# Mutating a minibinder against a DUF4087 domain-containing protein

The target, a DUF4087 domain-containing protein from Pseudomonadota: MRKFLPLAILILSSYVFASELRCGWLQNPIPANQWLIDKDGTWDISLEGGYSAPGIEKLKDFPDDQFVKTNGNYGYGCSCNRVDVNKSDKKVTKIYSSKILPLSRYETDKTLPKP

The starting minibinder, 86 residues long: MDFDVDEVLADKRLSEERLEEIEEFLDEVEAKLPLRDSDPYLFRLILPHARRAASADMSATDRSNERGRLRGLLRYFAKRVEAAEQ

Predicted complex (target, then binder):
């Protein structure tokens, strides 16, 4: 029992805190209002009224050719983000990292709503 | 300006009357502000959020989240109209 179970238990324990990767449209149409649209729905990152996910500063500025400016410097792009979420509230509760994707990644993806 | 975003969004589910008030507000914004290139996009963004916030088919959580997004978008325009009236 001891020699079999200790290794398996340690391995399982090492993965308990793993965040999840969520990729899709990162939408920011106006100041302080930002959300991630993926295949599972829309996940709020910041909303007017004071909600702002811990780690929001880790979202990277998009290069001009990978971002659609819909309102001055605000708009949308594509990213993969390592996050914690609250699934019952559909909110991002922590952002660990963000990676910019090519803007074309989801332009024809029918599994996502347009931003 | 007479449009009160917090009053319009006070109910947990938007009524058809509140949807009409939002549409009238957007008409007022269009009449009072010089159009920016972004404004047609933002108007088209507002209306789906409002209809989801009014939908009986959405969960209470989803309607609440739609109201949160809608609140920001409506306040953005309300502030611009107020500034333009100075």
């Amino acid at each position: 029992m001891r020699k079999f179970l200790p290794l398996a238990i340690l391995i399982l324990s090492s993965y308990v805190f793993a965040s999840e990767l969520r990729c899709g449209w990162l939408q920011n149409p106006i100041p302080a209002n930002q959300w991630l649209i993926d295949k599972d729905g829309t996940w709020d990152i910041s909303l007017e009224g004071g909600y702002s996910a811990p780690g929001i500063e880790k979202l990277k500025d998009f290069p001009d050719d990978q971002f659609v400016k819909t309102n001055g410097n605000y708009g949308y792009g594509c990213s993969c983000n390592r996050v914690d979420v609250n699934k019952s509230d559909k909110k991002v509760t922590k952002i660990y990292s963000s990676k910019i994707l090519p803007l074309s990644r989801y332009e024809t993806d029918k599994t996502l709503p347009k931003p | 300006m007479d449009f009160d975003v917090d009053e319009v969004l006070a109910d947990k589910r938007l009524s058809e009357e509140r949807l009409e008030e939002i549409e009238e507000f957007l008409d007022e914004v269009e009449a009072k502000l010089p159009l920016r290139d972004s404004d047609p996009y933002l108007f088209r963004l507002i209306l789906p959020h409002a209809r989801r916030a009014a939908s009986a088919d959405m969960s209470a959580t989803d309607r609440s989240n739609e109201r949160g997004r809608l609140r920001g978008l409506l306040r953005y325009f309300a502030k611009r109209v107020e500034a333009a009236e100075q």

The target's site combines strands and loops. The strands present Gln27, Trp35, Thr42, Asp44 and Lys90, while the loops supply a nonpolar stretch, Pro29, Ile30 and Pro31, along with Glu48, Thr70, Asn71, Asp89 and Pro115. The binder meets this surface with its third and fourth helices.

Every structure and every effect on binding described here is computed, not measured. Each design is compared with the reference, the best design so far, which at first is the starting sequence.

## Design 1: Tyr41→Phe

With Tyr41→Phe, would the binder hold the target more firmly? No, less firmly, according to the prediction, so the start remains the reference.

Binder Tyr41, in helix 3, rests against the target's Thr70 and Pro115 and hydrogen-bonds to Gln27 and the Pro115 backbone. Phenylalanine touches target Thr70 and Tyr76 but makes neither bond, and binder Leu42 loses contact with target Asn71. An aromatic ring here seems to need a hydroxyl to satisfy the polar groups around it.

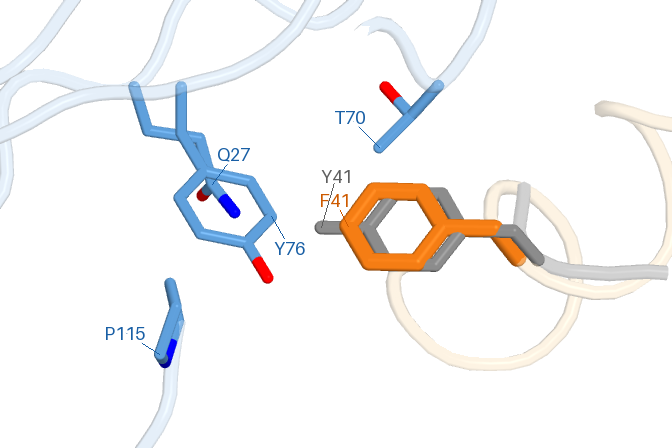
Tyr41→Phe, with the old side chain gray, the new one orange, and target Gln27, Thr70, Tyr76 and Pro115 blue. Here and below, any dashes link polar atoms that lie close in one sampled model; the text goes by what most predictions agree on, which may be fewer bonds.

## Design 2: Arg69→His

Suppose we introduce Arg69→His: what happens to binding? It is predicted to weaken sharply, and the mutation is dropped.

From helix 4, binder Arg69 lies against target Trp35 and Thr42 and forms a salt bridge with Asp44. The histidine variant cannot be placed reliably on the target. Being shorter and mostly uncharged, histidine probably cannot supply both the packing and the charge pair.

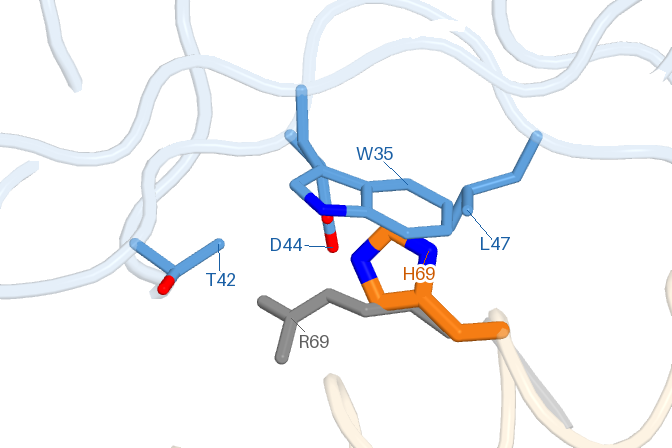
Arg69→His, overlaid on the reference pose, with target Trp35, Thr42, Asp44 and Leu47.

## Design 3: Tyr41→Thr

How would you characterise the effect of Tyr41→Thr? Favourable: predicted binding improves, and this design becomes the reference.

Threonine gives up the tyrosine's contacts, and the binder shifts. Its Ser38 loses its bond and packing with target Asn71, and its Leu42 leaves target Ile30. In exchange, binder His49 meets target Trp35, binder Asp62 pairs with target Lys90, and binder Leu73 reaches target Pro29. A small residue may allow a reseating that phenylalanine does not.

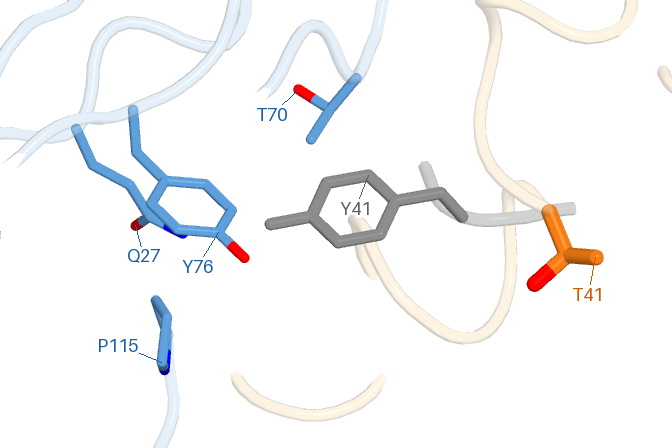
Tyr41→Thr, with target Gln27, Thr70, Tyr76 and Pro115.

## Design 4: Asp39→His and Arg69→Leu

Are Asp39→His and Arg69→Leu together expected to enhance affinity or reduce it? They are expected to reduce it greatly, and neither is kept.

Binder Asp39, in helix 3, has no lasting target contact, whereas replacing Arg69 removes the charge facing target Asp44. No dependable pose emerges. Design 2 makes the lost arginine the likelier cause, though this pair cannot separate the two mutations.

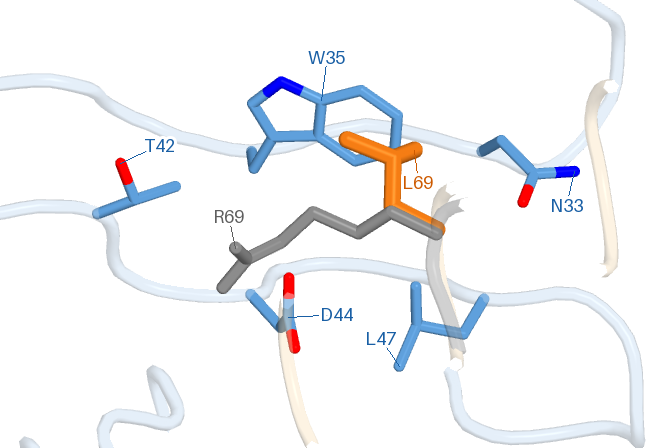
Arg69→Leu, overlaid on the reference pose, with target Asn33, Trp35, Thr42, Asp44 and Leu47.

## Design 5: Ser38→Thr and His49→Val

Would Ser38→Thr with His49→Val give a firmer hold? No, the predicted hold is far weaker, and the reference stands.

Both positions lie in helix 3. Binder Ser38 only grazes target Lys69, Thr70 and Asn71, while binder His49 leans on target Trp35. The variant's placement is uncertain. Both new side chains branch close to the backbone, which helices tend to dislike, and valine lacks histidine's ring, but we cannot blame either mutation alone.

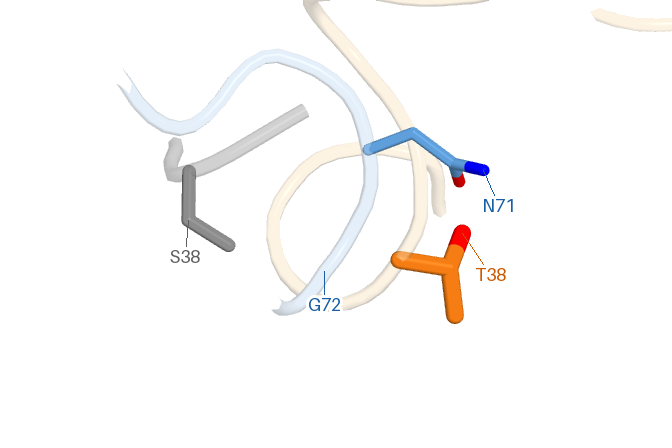
Ser38→Thr, overlaid on the reference pose, with target Asn71 and Gly72.

## Design 6: Arg75→Ala

Suppose the binder carries Arg75→Ala: what becomes of binding? It is predicted to weaken greatly, so arginine stays.

Binder Arg75, in helix 4, just brushes target Glu48, and alanine makes no stable contact. That small difference does not explain so large a loss. Attraction between opposite charges, which needs no close contact, may contribute.

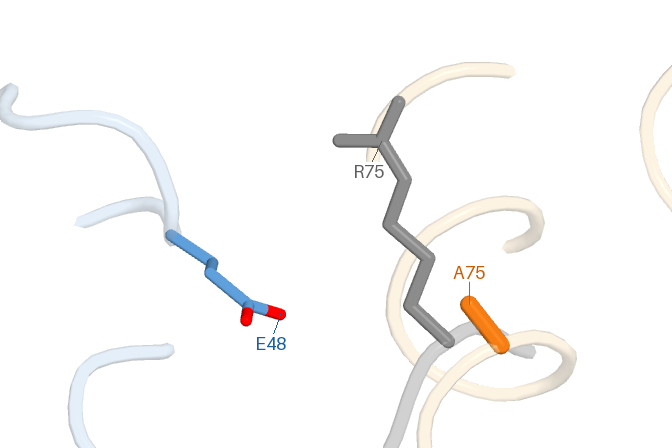
Arg75→Ala, with target Glu48.

## Design 7: Thr61→His

How should we describe the effect of Thr61→His? Strongly unfavourable: computed binding suffers, and threonine is retained.

Binder Thr61, in helix 4, lightly touches target Ser88 and Asp89. With histidine, the binder finds no convincing pose. Perhaps there is too little room beside this loop for a ring.

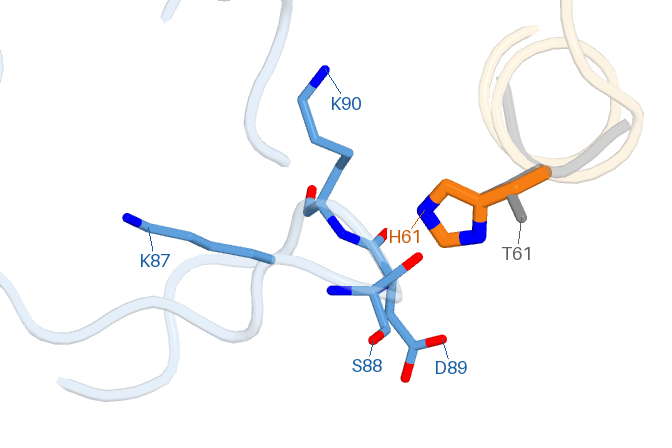
Thr61→His, overlaid on the reference pose, with target Lys87, Ser88, Asp89 and Lys90.

## Design 8: Arg44→Trp

Is Arg44→Trp expected to raise affinity or lower it? It is expected to raise it, and the new reference carries both Thr41 and Trp44.

Binder Arg44, in helix 3, hydrogen-bonds to the target's Tyr76. Tryptophan loses that bond and gains no persistent contact, so the contacts leave this improvement unexplained.

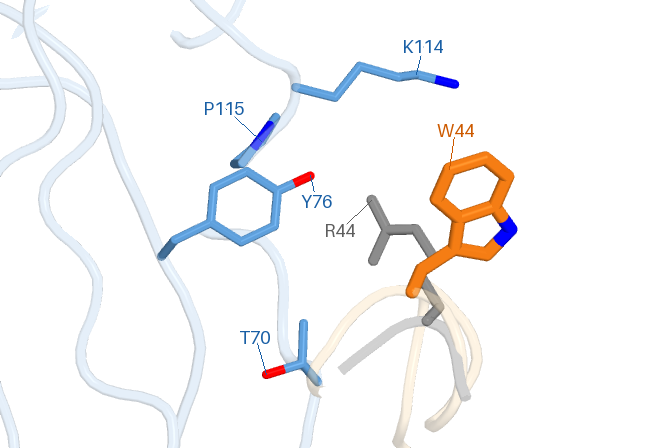
Arg44→Trp, with target Thr70, Tyr76, Lys114 and Pro115.

## Design 9: Ser38→Gly

Would the binder grip more firmly with Ser38→Gly? No, about as firmly as before in the prediction, and serine stays.

Glycine removes the faint contact of binder Ser38 with target Thr70 and Asn71, while binder Trp44 now settles against target Pro115. Either the serine contributes little in this reference, or the new packing offsets its loss.

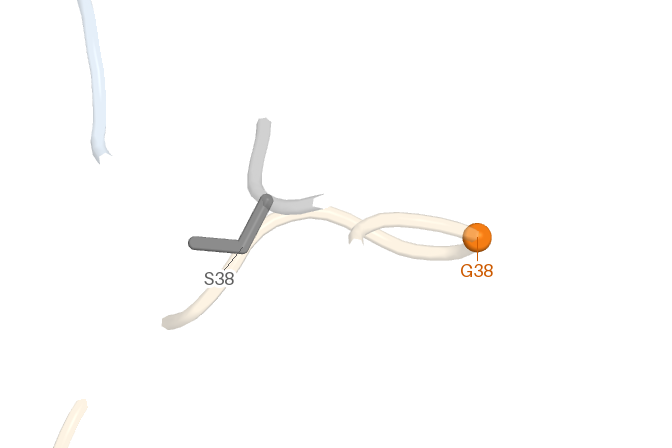
Ser38→Gly, with the reference binder overlaid on the variant's pose.

## Design 10: Tyr76→Leu

Suppose we make Tyr76→Leu in the binder: how does binding respond? It is predicted to fall steeply, and the reference is unchanged.

Binder Tyr76, in helix 4, covers target Ile30 and Pro31 and hydrogen-bonds to Asn71. The leucine variant has no trustworthy pose. Nonpolar bulk alone appears insufficient, since leucine offers neither a flat ring for the loop nor a hydroxyl for the asparagine.

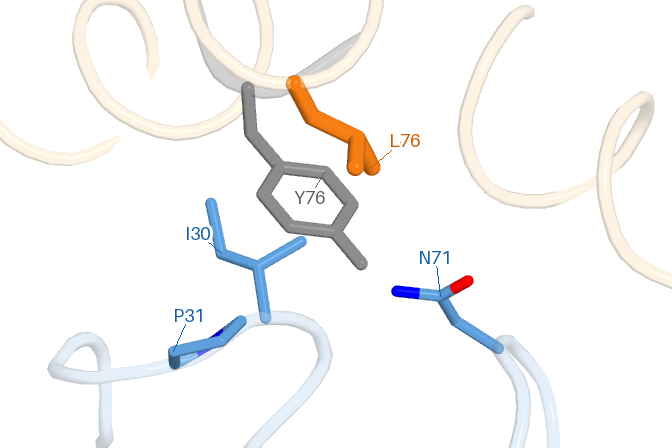
Binder Tyr76→Leu, with target Ile30, Pro31 and Asn71.

## Design 11: Ala31→Glu

How would you judge the effect of Ala31→Glu? Neutral: modelled binding is essentially unaltered, and the mutation is not carried forward.

Binder position 31 lies in helix 2, where neither alanine nor glutamate engages the target. The added charge is presumably too remote to matter.

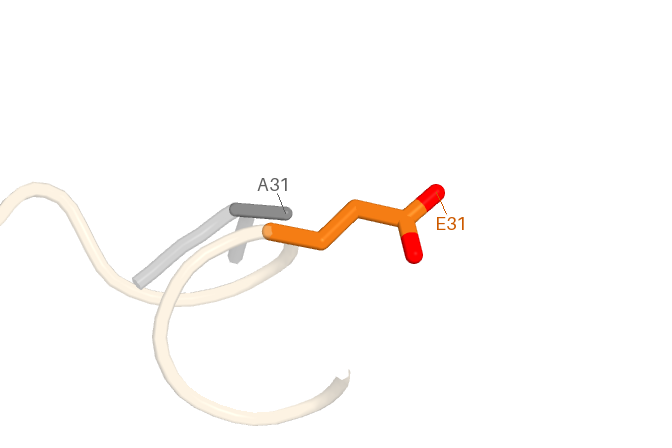
Ala31→Glu, with no target residue near enough to be drawn.

## Design 12: Tyr76→Phe

Should we expect the binder's Tyr76→Phe to enhance affinity or reduce it? A reduction is expected, so tyrosine remains.

Phenylalanine still lies against target Ile30 and Pro31 and touches Asn71, but cannot form the hydrogen bond. Set beside the larger loss with leucine, this suggests that the ring and the hydroxyl each contribute.

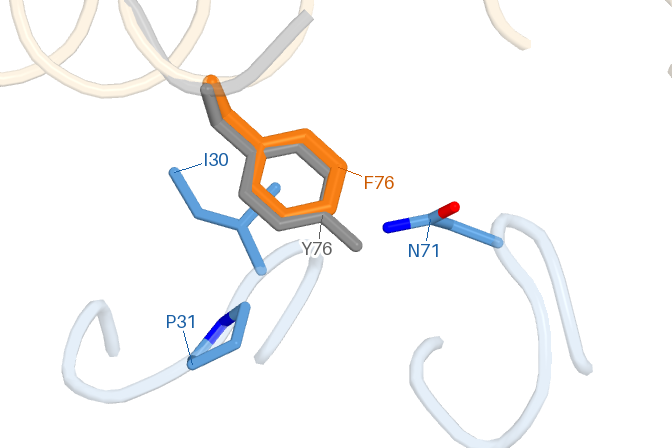
Binder Tyr76→Phe, with target Ile30, Pro31 and Asn71.

## Design 13: Asp39→Glu

Would Asp39→Glu tighten the binder's hold? No, the predicted hold is about the same, and the reference keeps aspartate.

Neither side chain at this helix 3 position makes a sustained target contact. Lengthening it while preserving its charge apparently changes little at the interface.

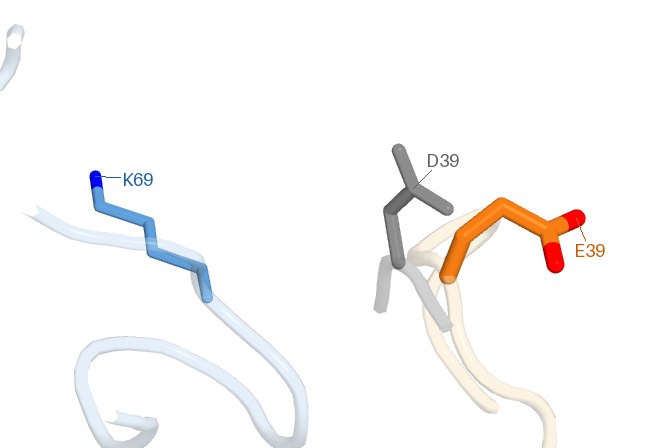
Asp39→Glu, with target Lys69.

## Design 14: Leu73→His

What would happen to binding if we introduced Leu73→His? It is predicted to weaken severely, and leucine is kept.

Binder Leu73, in helix 4, nestles against target Pro29 and Ile30. With histidine, no reliable arrangement of the complex emerges. A rigid, polar ring is probably a poor match for this nonpolar patch.

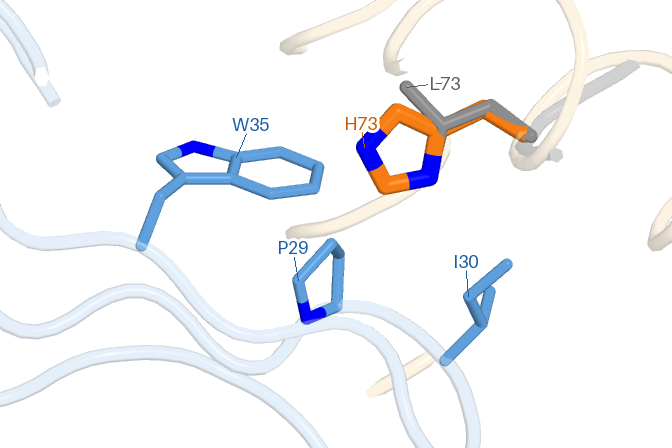
Leu73→His, overlaid on the reference pose, with target Pro29, Ile30 and Trp35.

## Design 15: Arg69→Val

How would you characterise Arg69→Val? Very unfavourable: predicted binding suffers heavily, and the reference stands.

Valine is short and uncharged, so it is unlikely to replace arginine across target Trp35, Thr42 and Asp44, and the pose is again uncertain. Histidine, valine and, less directly, leucine all point to a need for reach combined with positive charge.

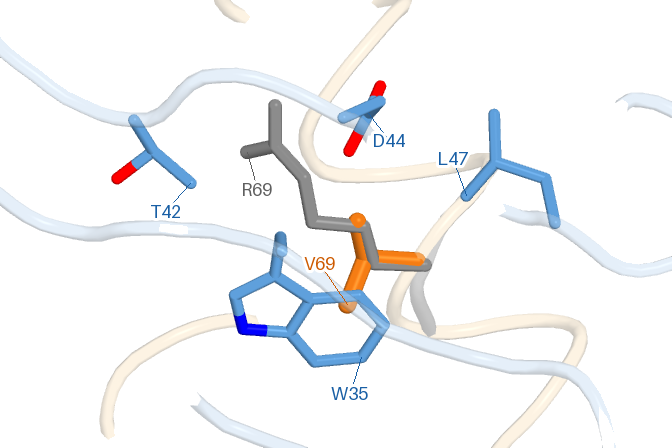
Arg69→Val, overlaid on the reference pose, with target Trp35, Thr42, Asp44 and Leu47.

## Design 16: Asp62→Met

Is Asp62→Met expected to be affinity-enhancing or affinity-reducing? It is expected to be strongly reducing, and it is set aside.

Binder Asp62, in helix 4, forms a salt bridge with target Lys90 in Design 3, though it only skims that lysine in the present reference. Methionine finds no steady partner, and the binder shifts. The negative charge may help orient the helix more than its slight contact suggests.

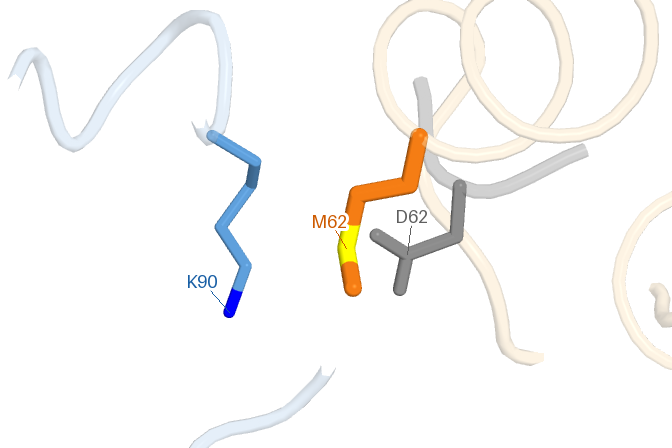
Asp62→Met, with target Lys90.

## Design 17: Thr41→Tyr and Pro48→Tyr

With Thr41→Tyr and Pro48→Tyr, would the binder hold on more firmly? Yes, more firmly by prediction, and both mutations enter the reference.

Binder Tyr41 recovers its hydrogen bonds to target Gln27 and the Pro115 backbone, and its packing against Thr70 and Pro115. Binder Ser38 and Leu42 regain target Asn71 and Ile30 respectively, while binder Leu73 leaves target Pro29. Binder Tyr48 just reaches target Pro113, where proline had no stable contact.

Why does tyrosine at 41 accompany a gain now, when removing it helps in Design 3? The surroundings differ: Trp44 is present, and replacing proline may relax helix 3. That is only an inference, and neither mutation can take the credit alone.

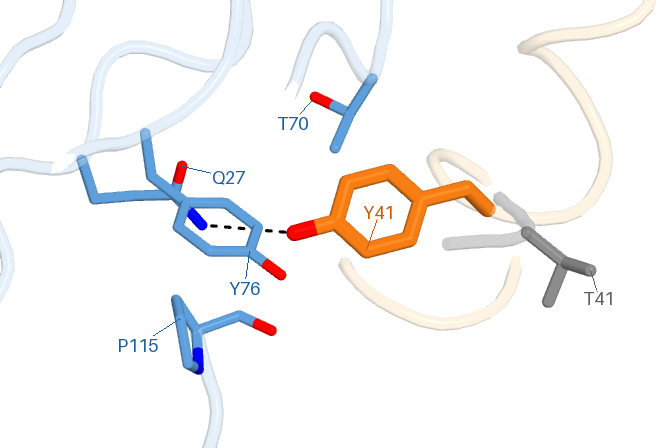
Thr41→Tyr, with target Gln27, Thr70, Tyr76 and Pro115.

## What does this target want from a binder?

The best design overall is Design 17: MDFDVDEVLADKRLSEERLEEIEEFLDEVEAKLPLRDSDPYLFWLILYHARRAASADMSATDRSNERGRLRGLLRYFAKRVEAAEQ

It differs from the start only by Arg44→Trp and Pro48→Tyr, yet its predicted binding is far better, and its interface is modelled with confidence.

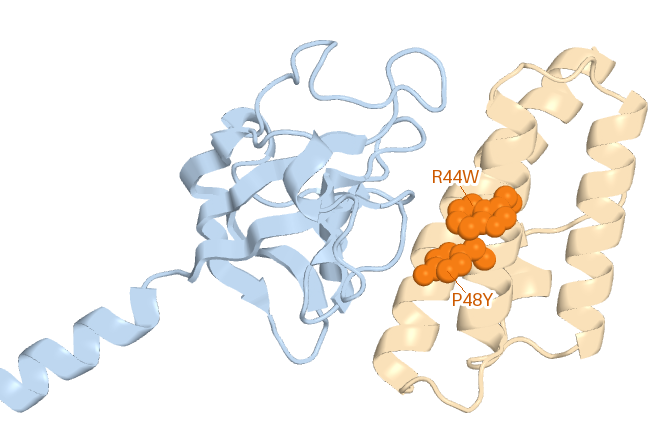
The whole final complex, with the target pale blue, the binder pale orange, and the side chains from Arg44→Trp and Pro48→Tyr as orange spheres.

On binder helix 4, the predictions favour a long, positive arginine at 69, lying across target Trp35 and Thr42 and pairing with Asp44. For the target's nonpolar loop they favour leucine at 73 and tyrosine at 76, whose hydroxyl also reaches target Asn71. Around these, they prefer a small threonine at 61, a negative charge at 62 facing target Lys90, and a positive one at 75 near target Glu48. Binder Asn65 and Lys79 add polar contacts but are untested.

On binder helix 3, the favoured combination is Tyr41, bonded to target Gln27 and Pro115, with Trp44 and Tyr48, although those two make little direct contact. Binder Ser38, Leu42, Leu45 and His49 complete that face. Glycine at 38 and glutamate at 31 or 39 are tolerated where tried, without predicted gain.

The predictions argue against shortening or neutralising binder Arg69, removing the charges at 62 or 75, putting histidine at 61 or 73, and combining Thr38 with Val49. They also disfavour leucine at 76, and phenylalanine in place of tyrosine at either 41 or 76.